Minibinder variants against a bacterial acyl-CoA thioesterase

Target, bacterial acyl-CoA thioesterase: MNQTRSEDPLRSYPVVIDLPVQWGDMDAFGHINNTVYFRYFESARIAYLRAIGFEGGGGEKGEERGPILASTHCRFRKPLVFPDTVRVGARTTEVGEDRFVMEYRIVSEKLGGVVADGGGTVVSFDYREKRKARLPDAVRGRIEAIGVGSG

Starting minibinder: GKSVNFYIDIFQNGLGQWEVSLTGIVKDSDSGEPPKRVYLYHAIGFDKDDLSKLTDEAKEVAKYYAEKIGAEYKSLEVTVHNN

This is the structural model for those sequences.
């Protein structure tokens, strides 16, 4: 391997996915549309939710609690241009009674660095009762096991 | 030298969520290049009470950006869209 692991901007992110930058996502000005960065976050969030077993509310197993994204934000550092591949990291930085705060980071392989940071709050929602609910104990345990970052 | 005019736009989307965006118009009086638009921050929240916090975050990003590129912070204009 060519580089030390301490220099990897995603080393503290327990979930990292690779996504191709798509030609069709570029806008008329030749850069990836800013809304696409939120879709990259979404893909990483979904992978994270699968890793902690918090994928949906209700259905066949009787667990009615699932995730709802209550807020999200993106700080844009550098534009992305096709062709490229991005690595997108997702982690939890804070766990509350009925929610957890996530951070995301996008790294461009072509540019060799961070192009965006973001975050958002995921709320535990009871889909039967249509209200916020305590984060399931098993999910909380898996968040803690996968690692909670502090920056 | 360089200068930046900042614009914060606040609006509700089709789902009733509040959004806050920050753009900048960067001018370099020495370069002869046309002004450049930069898109610096975007946040989406469920509640009108979130607007104060999101707007404050956008202002901090604007301040940081001007310092980072060595530009004069010329202005910041906040517009709430009634759509």
């Amino acid at each position: 391997m060519n580089q030390t692991r301490s220099e990897d901007p995603l080393r503290s992110y327990p979930v990292v996915i690779d996504l191709p930058v798509q030609w069709g996502d570029m806008d008329a000005f030749g850069h990836i549309n800013n809304t696409v960065y939120f879709r990259y976050f979404e893909s990483a969030r979904i992978a994270y939710l699968r890793a902690i077993g918090f994928e949906g509310g209700g259905g066949e197993k009787g667990e009615e609690r699932g995730p709802i994204l209550a807020s999200t934000h993106c700080r844009f550092r550098k534009p992305l241009v096709f062709p490229d591949t991005v690595r997108v990291g997702a982690r939890t930085t804070e766990v509350g009674e009925d929610r957890f705060v996530m951070e995301y980071r996008i790294v461009s392989e072509k540019l060799g660095g961070v192009v965006a940071d973001g975050g958002g709050t995921v709320v535990s929602f009871d889909y039967r009762e249509k209200r916020k609910a305590r984060l399931p104990d098993a999910v909380r345990g898996r968040i803690e096991a996968i690692g909670v970052g502090s920056g | 030298g360089k200068s930046v005019n900042f614009y914060i736009d606040i609006f509700q989307n089709g789902l009733g969520q509040w959004e806050v965006s920050l753009t900048g118009i960067v001018k370099d009086s020495d370069s002869g290049e046309p002004p450049k638009r930069v898109y610096l921050y975007h946040a989406i929240g469920f509640d009108k009470d979130d607007l104060s916090k999101l707007t404050d975050e956008a202002k901090e990003v604007a301040k940081y950006y001007a310092e980072k590129i060595g530009a004069e912070y010329k202005s910041l204009e906040v517009t709430v869209h009634n759509n």

All structures here, and all verdicts on whether an edit strengthens, weakens or maintains binding, are computed rather than measured.

1. The edit is Y64E, in the binder's helix, where Y64 makes no lasting contact with the target. Predicted binding of the target improves over the starting design. E64 forms a salt bridge with target R75, and binder I44 now also rests against target F38. The likely reason for the gain is that a carboxylate offers the arginine a charge partner, which tyrosine cannot. This variant becomes the reference, the best design so far, on which further edits are made and against which they are judged.

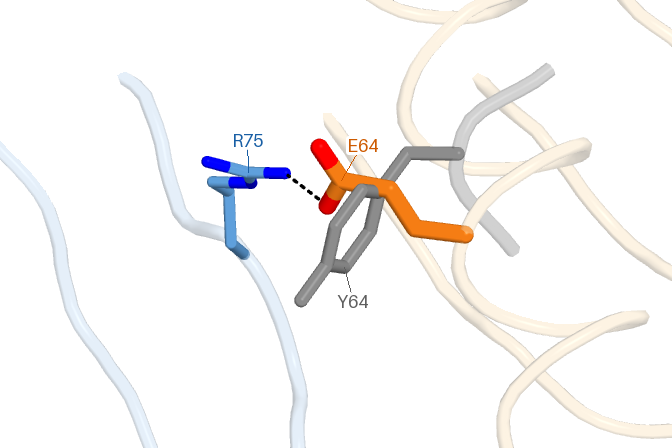
Y64E beside target R75, with the old side chain in gray, the new one in orange and target residues in blue. Dashes in these pictures mark polar contacts in a single prediction; the description keeps to bonds found in a majority of the models.

2. H42T and I44T go together into the binder's third strand. H42 lies against target F38 and F76, I44 against F38 and T72, and their backbones hydrogen-bond to those of C74 and T72, respectively. After these edits, the predicted affinity is lower. Both backbone bonds survive and T42 still meets both phenylalanines, but T44 loses the isoleucine's packing. Small, polar threonines probably cover this nonpolar patch less well, though neither edit can be blamed alone. The reference stands.

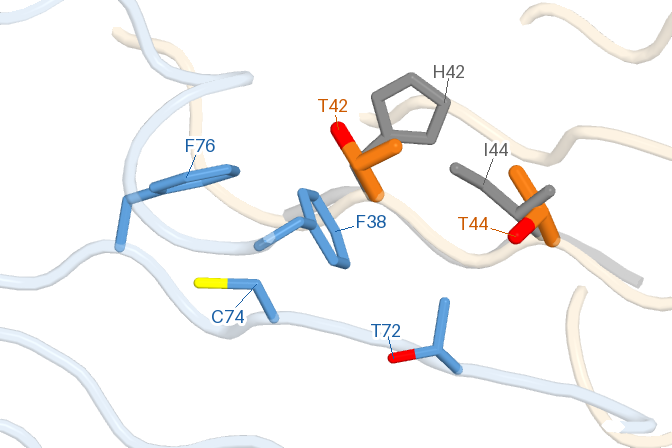
H42T and I44T, with target F38, T72, C74 and F76.

3. This step pairs H42W with E57M. Binder H42 sits against target F38 and F76, while E57, in the helix, only grazes target R75. Modelled binding stays about level. W42 keeps the histidine's contacts and extends to target N34 and T35, whereas M57 has no stable partner. There seems to be room for a larger ring at 42, but either its extra reach adds little or the loss of the acid offsets it. Neither edit is kept.

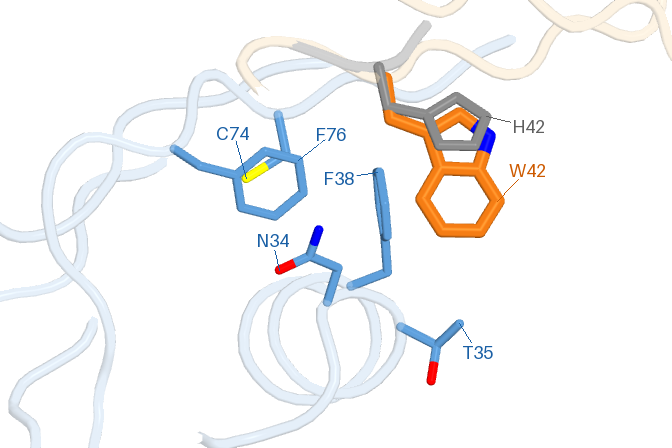
H42W, with target N34, T35, F38, C74 and F76.

4. The edits are L40E, in the third strand, and F46Q, in the loop after it. L40 pairs its backbone with target F76, and F46 leans on target S71. Together they are predicted to weaken binding. E40 loses the backbone bond and merely brushes target C74, R75 and F76. Q46 hydrogen-bonds to the backbone of target L69, and pairs with and rests on A70. Elsewhere, binder Y39 gains contact with target F76 and binder Y41 loses R75. Fraying of the strand pairing at 40 may outweigh the new bonds at 46. Both edits are dropped.

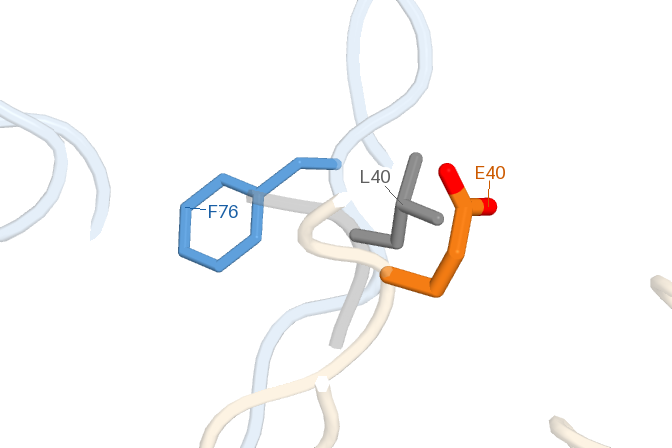
L40E, with target F76.

5. I44L is combined with the helix edit V61W. I44 touches target F38 and T72 and shares a backbone bond with T72, while V61 lies against target R75. The computed consequence for complex formation is a loss. L44 now contacts target I68 and makes its backbone bond with A70, and W61 covers target H73 and R75. The change of backbone partner suggests that the strand has slipped along the target, perhaps because of the tryptophan's bulk or leucine's weaker preference for strands. The reference is unchanged.

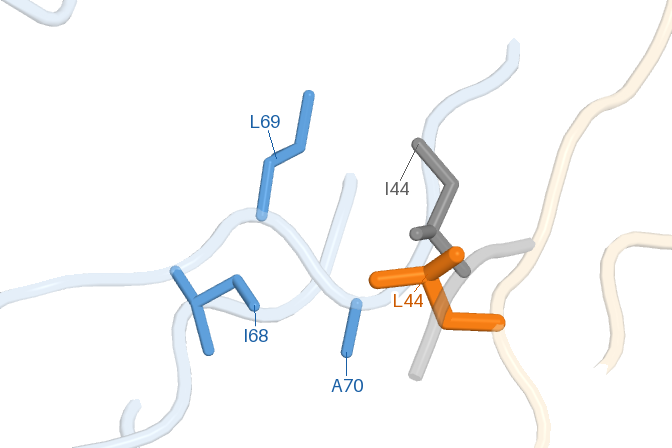
I44L, with the old binder laid onto the new pose and target I68, L69 and A70 drawn.

6. This step makes H42I and I44F. Both old residues touch target F38, with H42 also on F76 and I44 on T72. Modelled binding of the target deteriorates. The new residues keep the same packing partners and backbone bonds, so the contacts do not explain the result. Neither edit is carried forward.

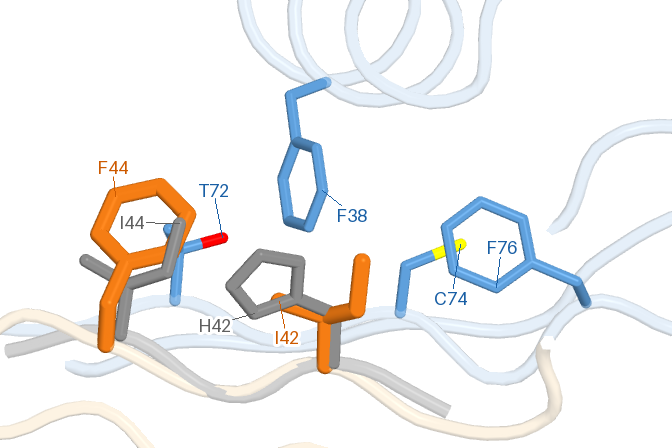
H42I and I44F, with target F38, T72, C74 and F76.

7. E64M and K68M replace two charged helix residues. E64 holds the salt bridge to target R75, and K68 is in marginal contact with target R77. Afterwards, the expected affinity for the target is lower. Neither methionine engages the target consistently, and binder I44 comes away from target F38. Loss of the salt bridge is the likeliest cause, in keeping with step 1, though K68M may contribute. The reference keeps E64 and K68.

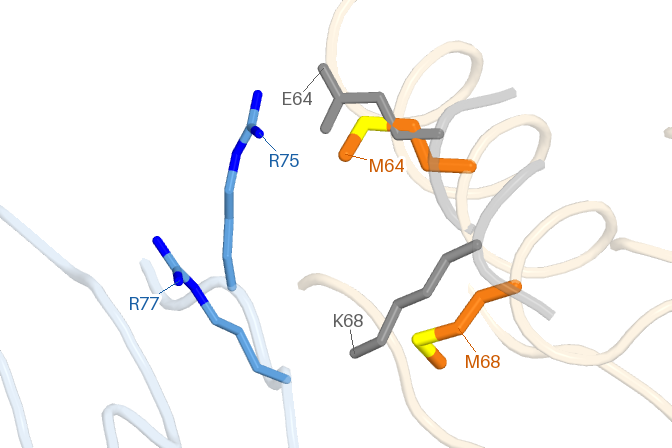
E64M and K68M, with target R75 and R77.

8. The edits are Y41I in the third strand and V61Q in the helix. In the reference, both old side chains press against target R75. Predicted binding drops sharply. The binder can no longer be placed on the target with confidence, so new contacts cannot be assigned. The ring and the valine may together form a seat for the arginine's long side chain, but their separate roles are unresolved. Both edits are discarded.

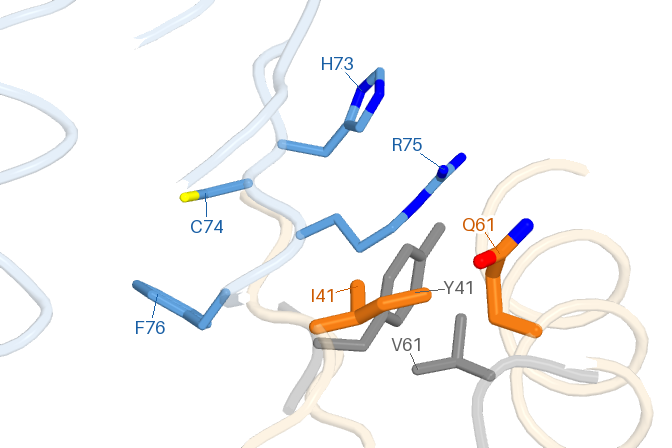
Y41I and V61Q, with target H73, C74, R75 and F76.

9. Y41E and G45N both fall in the third strand. Y41 rests on target R75, and G45 just skims target A70 and S71. The pair greatly weakens computed binding. Neither new residue holds a contact, the binder shifts on the target, and binder Y39 picks up target F76. An acid near R75 is apparently not enough in itself. Together with step 8, this suggests that the ring at 41 matters, although neither step changes it alone. The reference stands.

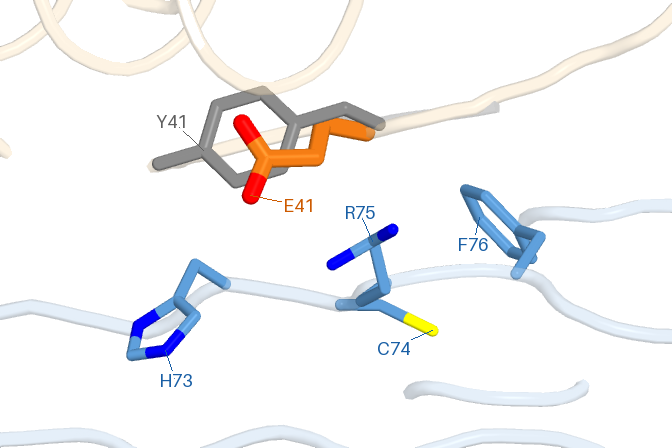
Y41E, with target H73, C74, R75 and F76.

10. I44Y is made alone, at the strand position that touches target F38 and T72. The predicted consequence for complex formation is little or no difference. Y44 keeps both partners and the backbone bond to T72. Since an aromatic ring is tolerated here, the loss in step 6 may owe more to H42I than to I44F. The reference retains I44.

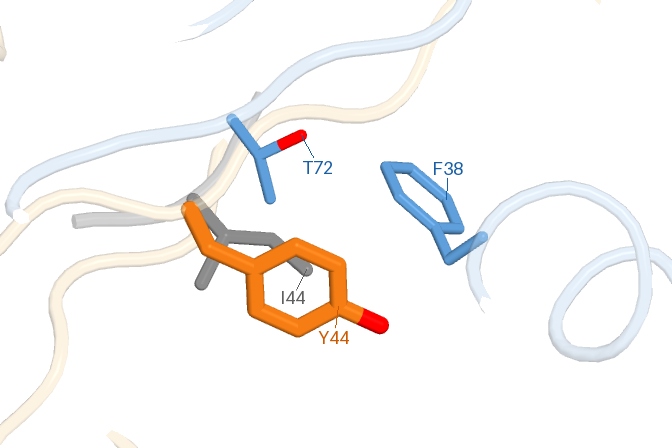
I44Y, with target F38 and T72.

11. The edit is Y39L, in the third strand, where Y39 lies against target N34. Predicted binding of the target remains comparable. L39 touches both N34 and F76. Binder F46 gains a backbone bond with target A70, while binder I44 loses target F38. These changes may cancel or may each be minor, and position 39 does not appear to need a ring. The edit is not kept.

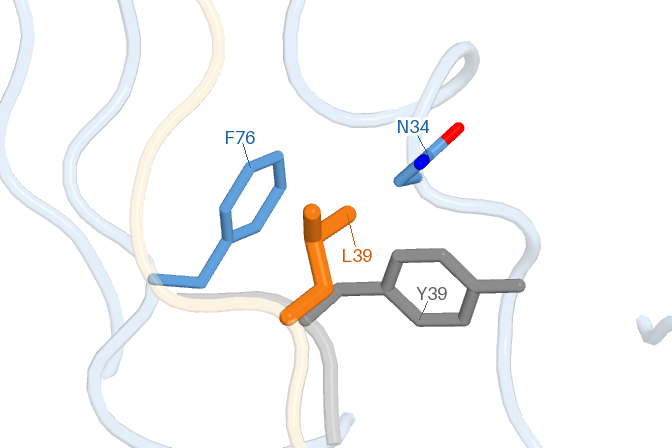
Y39L, with target N34 and F76.

12. Y39E is combined with G45F. Y39 contacts target N34, and G45, further along the same strand, scarcely reaches target A70 and S71. After these edits, the predicted affinity is much higher. E39 hydrogen-bonds to N34 and lies against target F76, while F45 settles on S71. Binder F46 gains packing and a backbone bond with A70, and binder I44 loses target F38. Step 11 produces the F76 contact and the A70 bond without a gain, so the more plausible causes are the polar bond to N34 and the added packing around 45 and 46. Neither edit can be credited alone. Both join Y64E in the new reference.

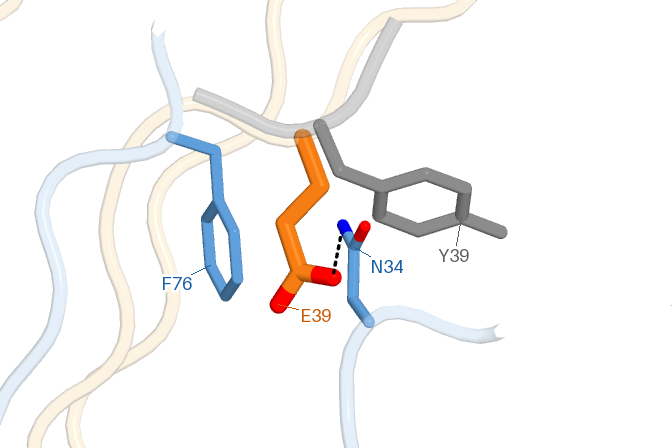
Y39E, with target N34 and F76.

13. This step makes L40F and E64I. L40 bonds through its backbone to target F76, and E64 pairs with target R75. Given these edits, modelled binding drops. F40 preserves the backbone bond, but I64 finds no regular contact. As in step 7, a nonpolar residue at 64 gives up the salt bridge, which probably accounts for the drop, though a cost from L40F is not excluded. Neither edit is kept.

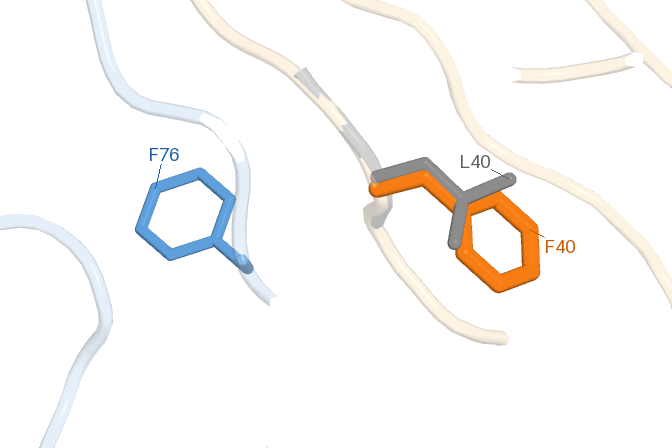
L40F, with target F76.

14. The edit is S21V, in the binder's second strand, where S21 has no persistent contact with the target. It has essentially no effect on predicted binding. V21 makes no such contact either, so the position probably lies outside the interface. The reference keeps S21.

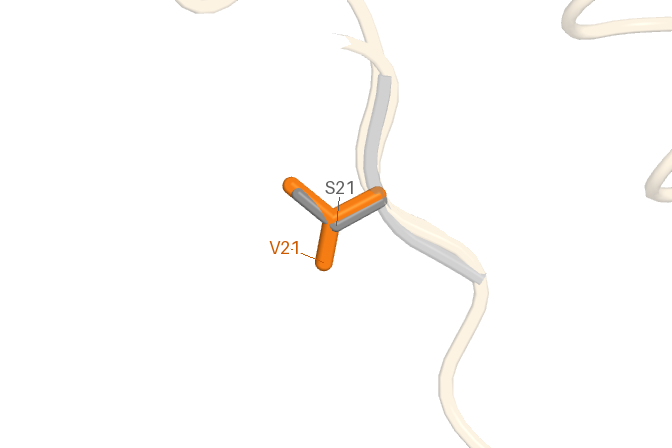
S21V, with no target residue close enough to be drawn.

15. L54F and K68E are both in the helix. L54 only brushes target H73, as K68 does target R77. The computed consequence for complex formation is a gain. F54 lies across target S71 and H73, and E68 forms a salt bridge with target R75. Binder Y41 adds contact with target C74 and binder E64 now also packs against R75, while binder E57 loses the salt bridge it makes with R75 in the reference. The larger ring plausibly fills space between the helix and the target strand, and an acid suits the neighbourhood of R75 and R77 better than a lysine. Their shares cannot be separated. Both edits enter the reference.

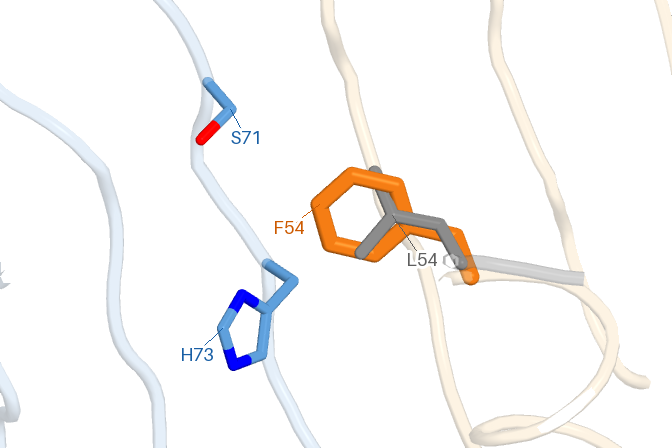
L54F, with target S71 and H73.

16. The edit is V4I, in the binder's first strand, where V4 has no sustained target contact. Expected binding of the target remains comparable. I4 likewise finds no partner, so its extra carbon probably has nothing on the target to act on. The edit is not kept.

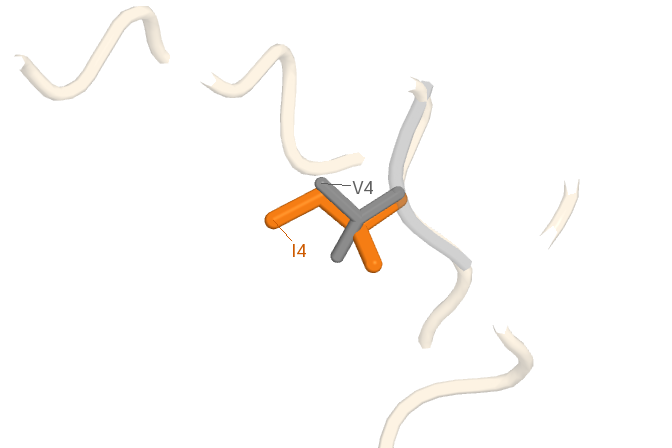
V4I, with no target residue close enough to be drawn.

The best design is the reference from step 15, which carries Y39E, G45F, L54F, Y64E and K68E. It is predicted to bind far better than the starting design, and its interface is modelled with confidence.

Final sequence: GKSVNFYIDIFQNGLGQWEVSLTGIVKDSDSGEPPKRVELYHAIFFDKDDLSKFTDEAKEVAKEYAEEIGAEYKSLEVTVHNN

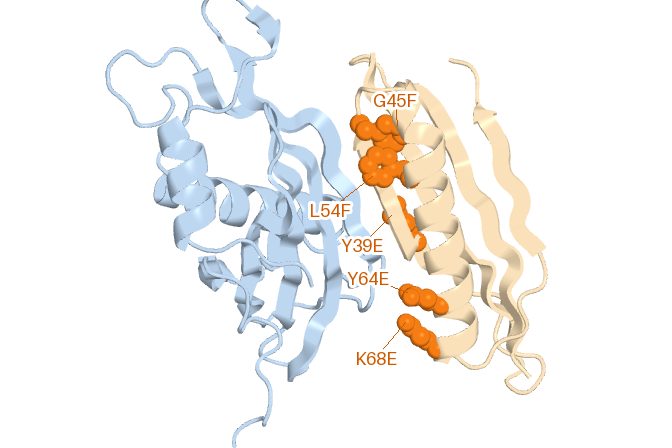
The whole final complex, with the target in pale blue, the binder in pale orange and the side chains that differ from the start as orange spheres.

Against this target, the predictions favor a binder strand that pairs with the target strand from A70 to F76. Binder positions 40, 42, 44 and 46 make backbone hydrogen bonds to target F76, C74, T72 and A70, respectively. Along the binder strand, the favored side chains are a ring at 42, histidine or tryptophan, against target F38 and F76, and isoleucine or tyrosine at 44 against T72. Binder Y41 covers target H73 to R75, with A43 also on H73. Glutamate at 39, bonding to target N34, and phenylalanine at 45, over S71, are favored as a pair.

From the binder's helix, the predictions favor surrounding target R75 with packing from V61 and charge from glutamates. The acid at 64 has the clearest support, since it is tested alone. The acid at 68 is supported jointly with phenylalanine at 54, which covers target S71 and H73.

The predictions disfavor nonpolar replacements for E64, threonines at 42 and 44, isoleucine at 42 alongside phenylalanine at 44, and edits that fray or shift the strand pairing. The largest predicted losses come in variants that give up Y41. All of these cautions rest on paired edits, so they apply most firmly to the combinations tried.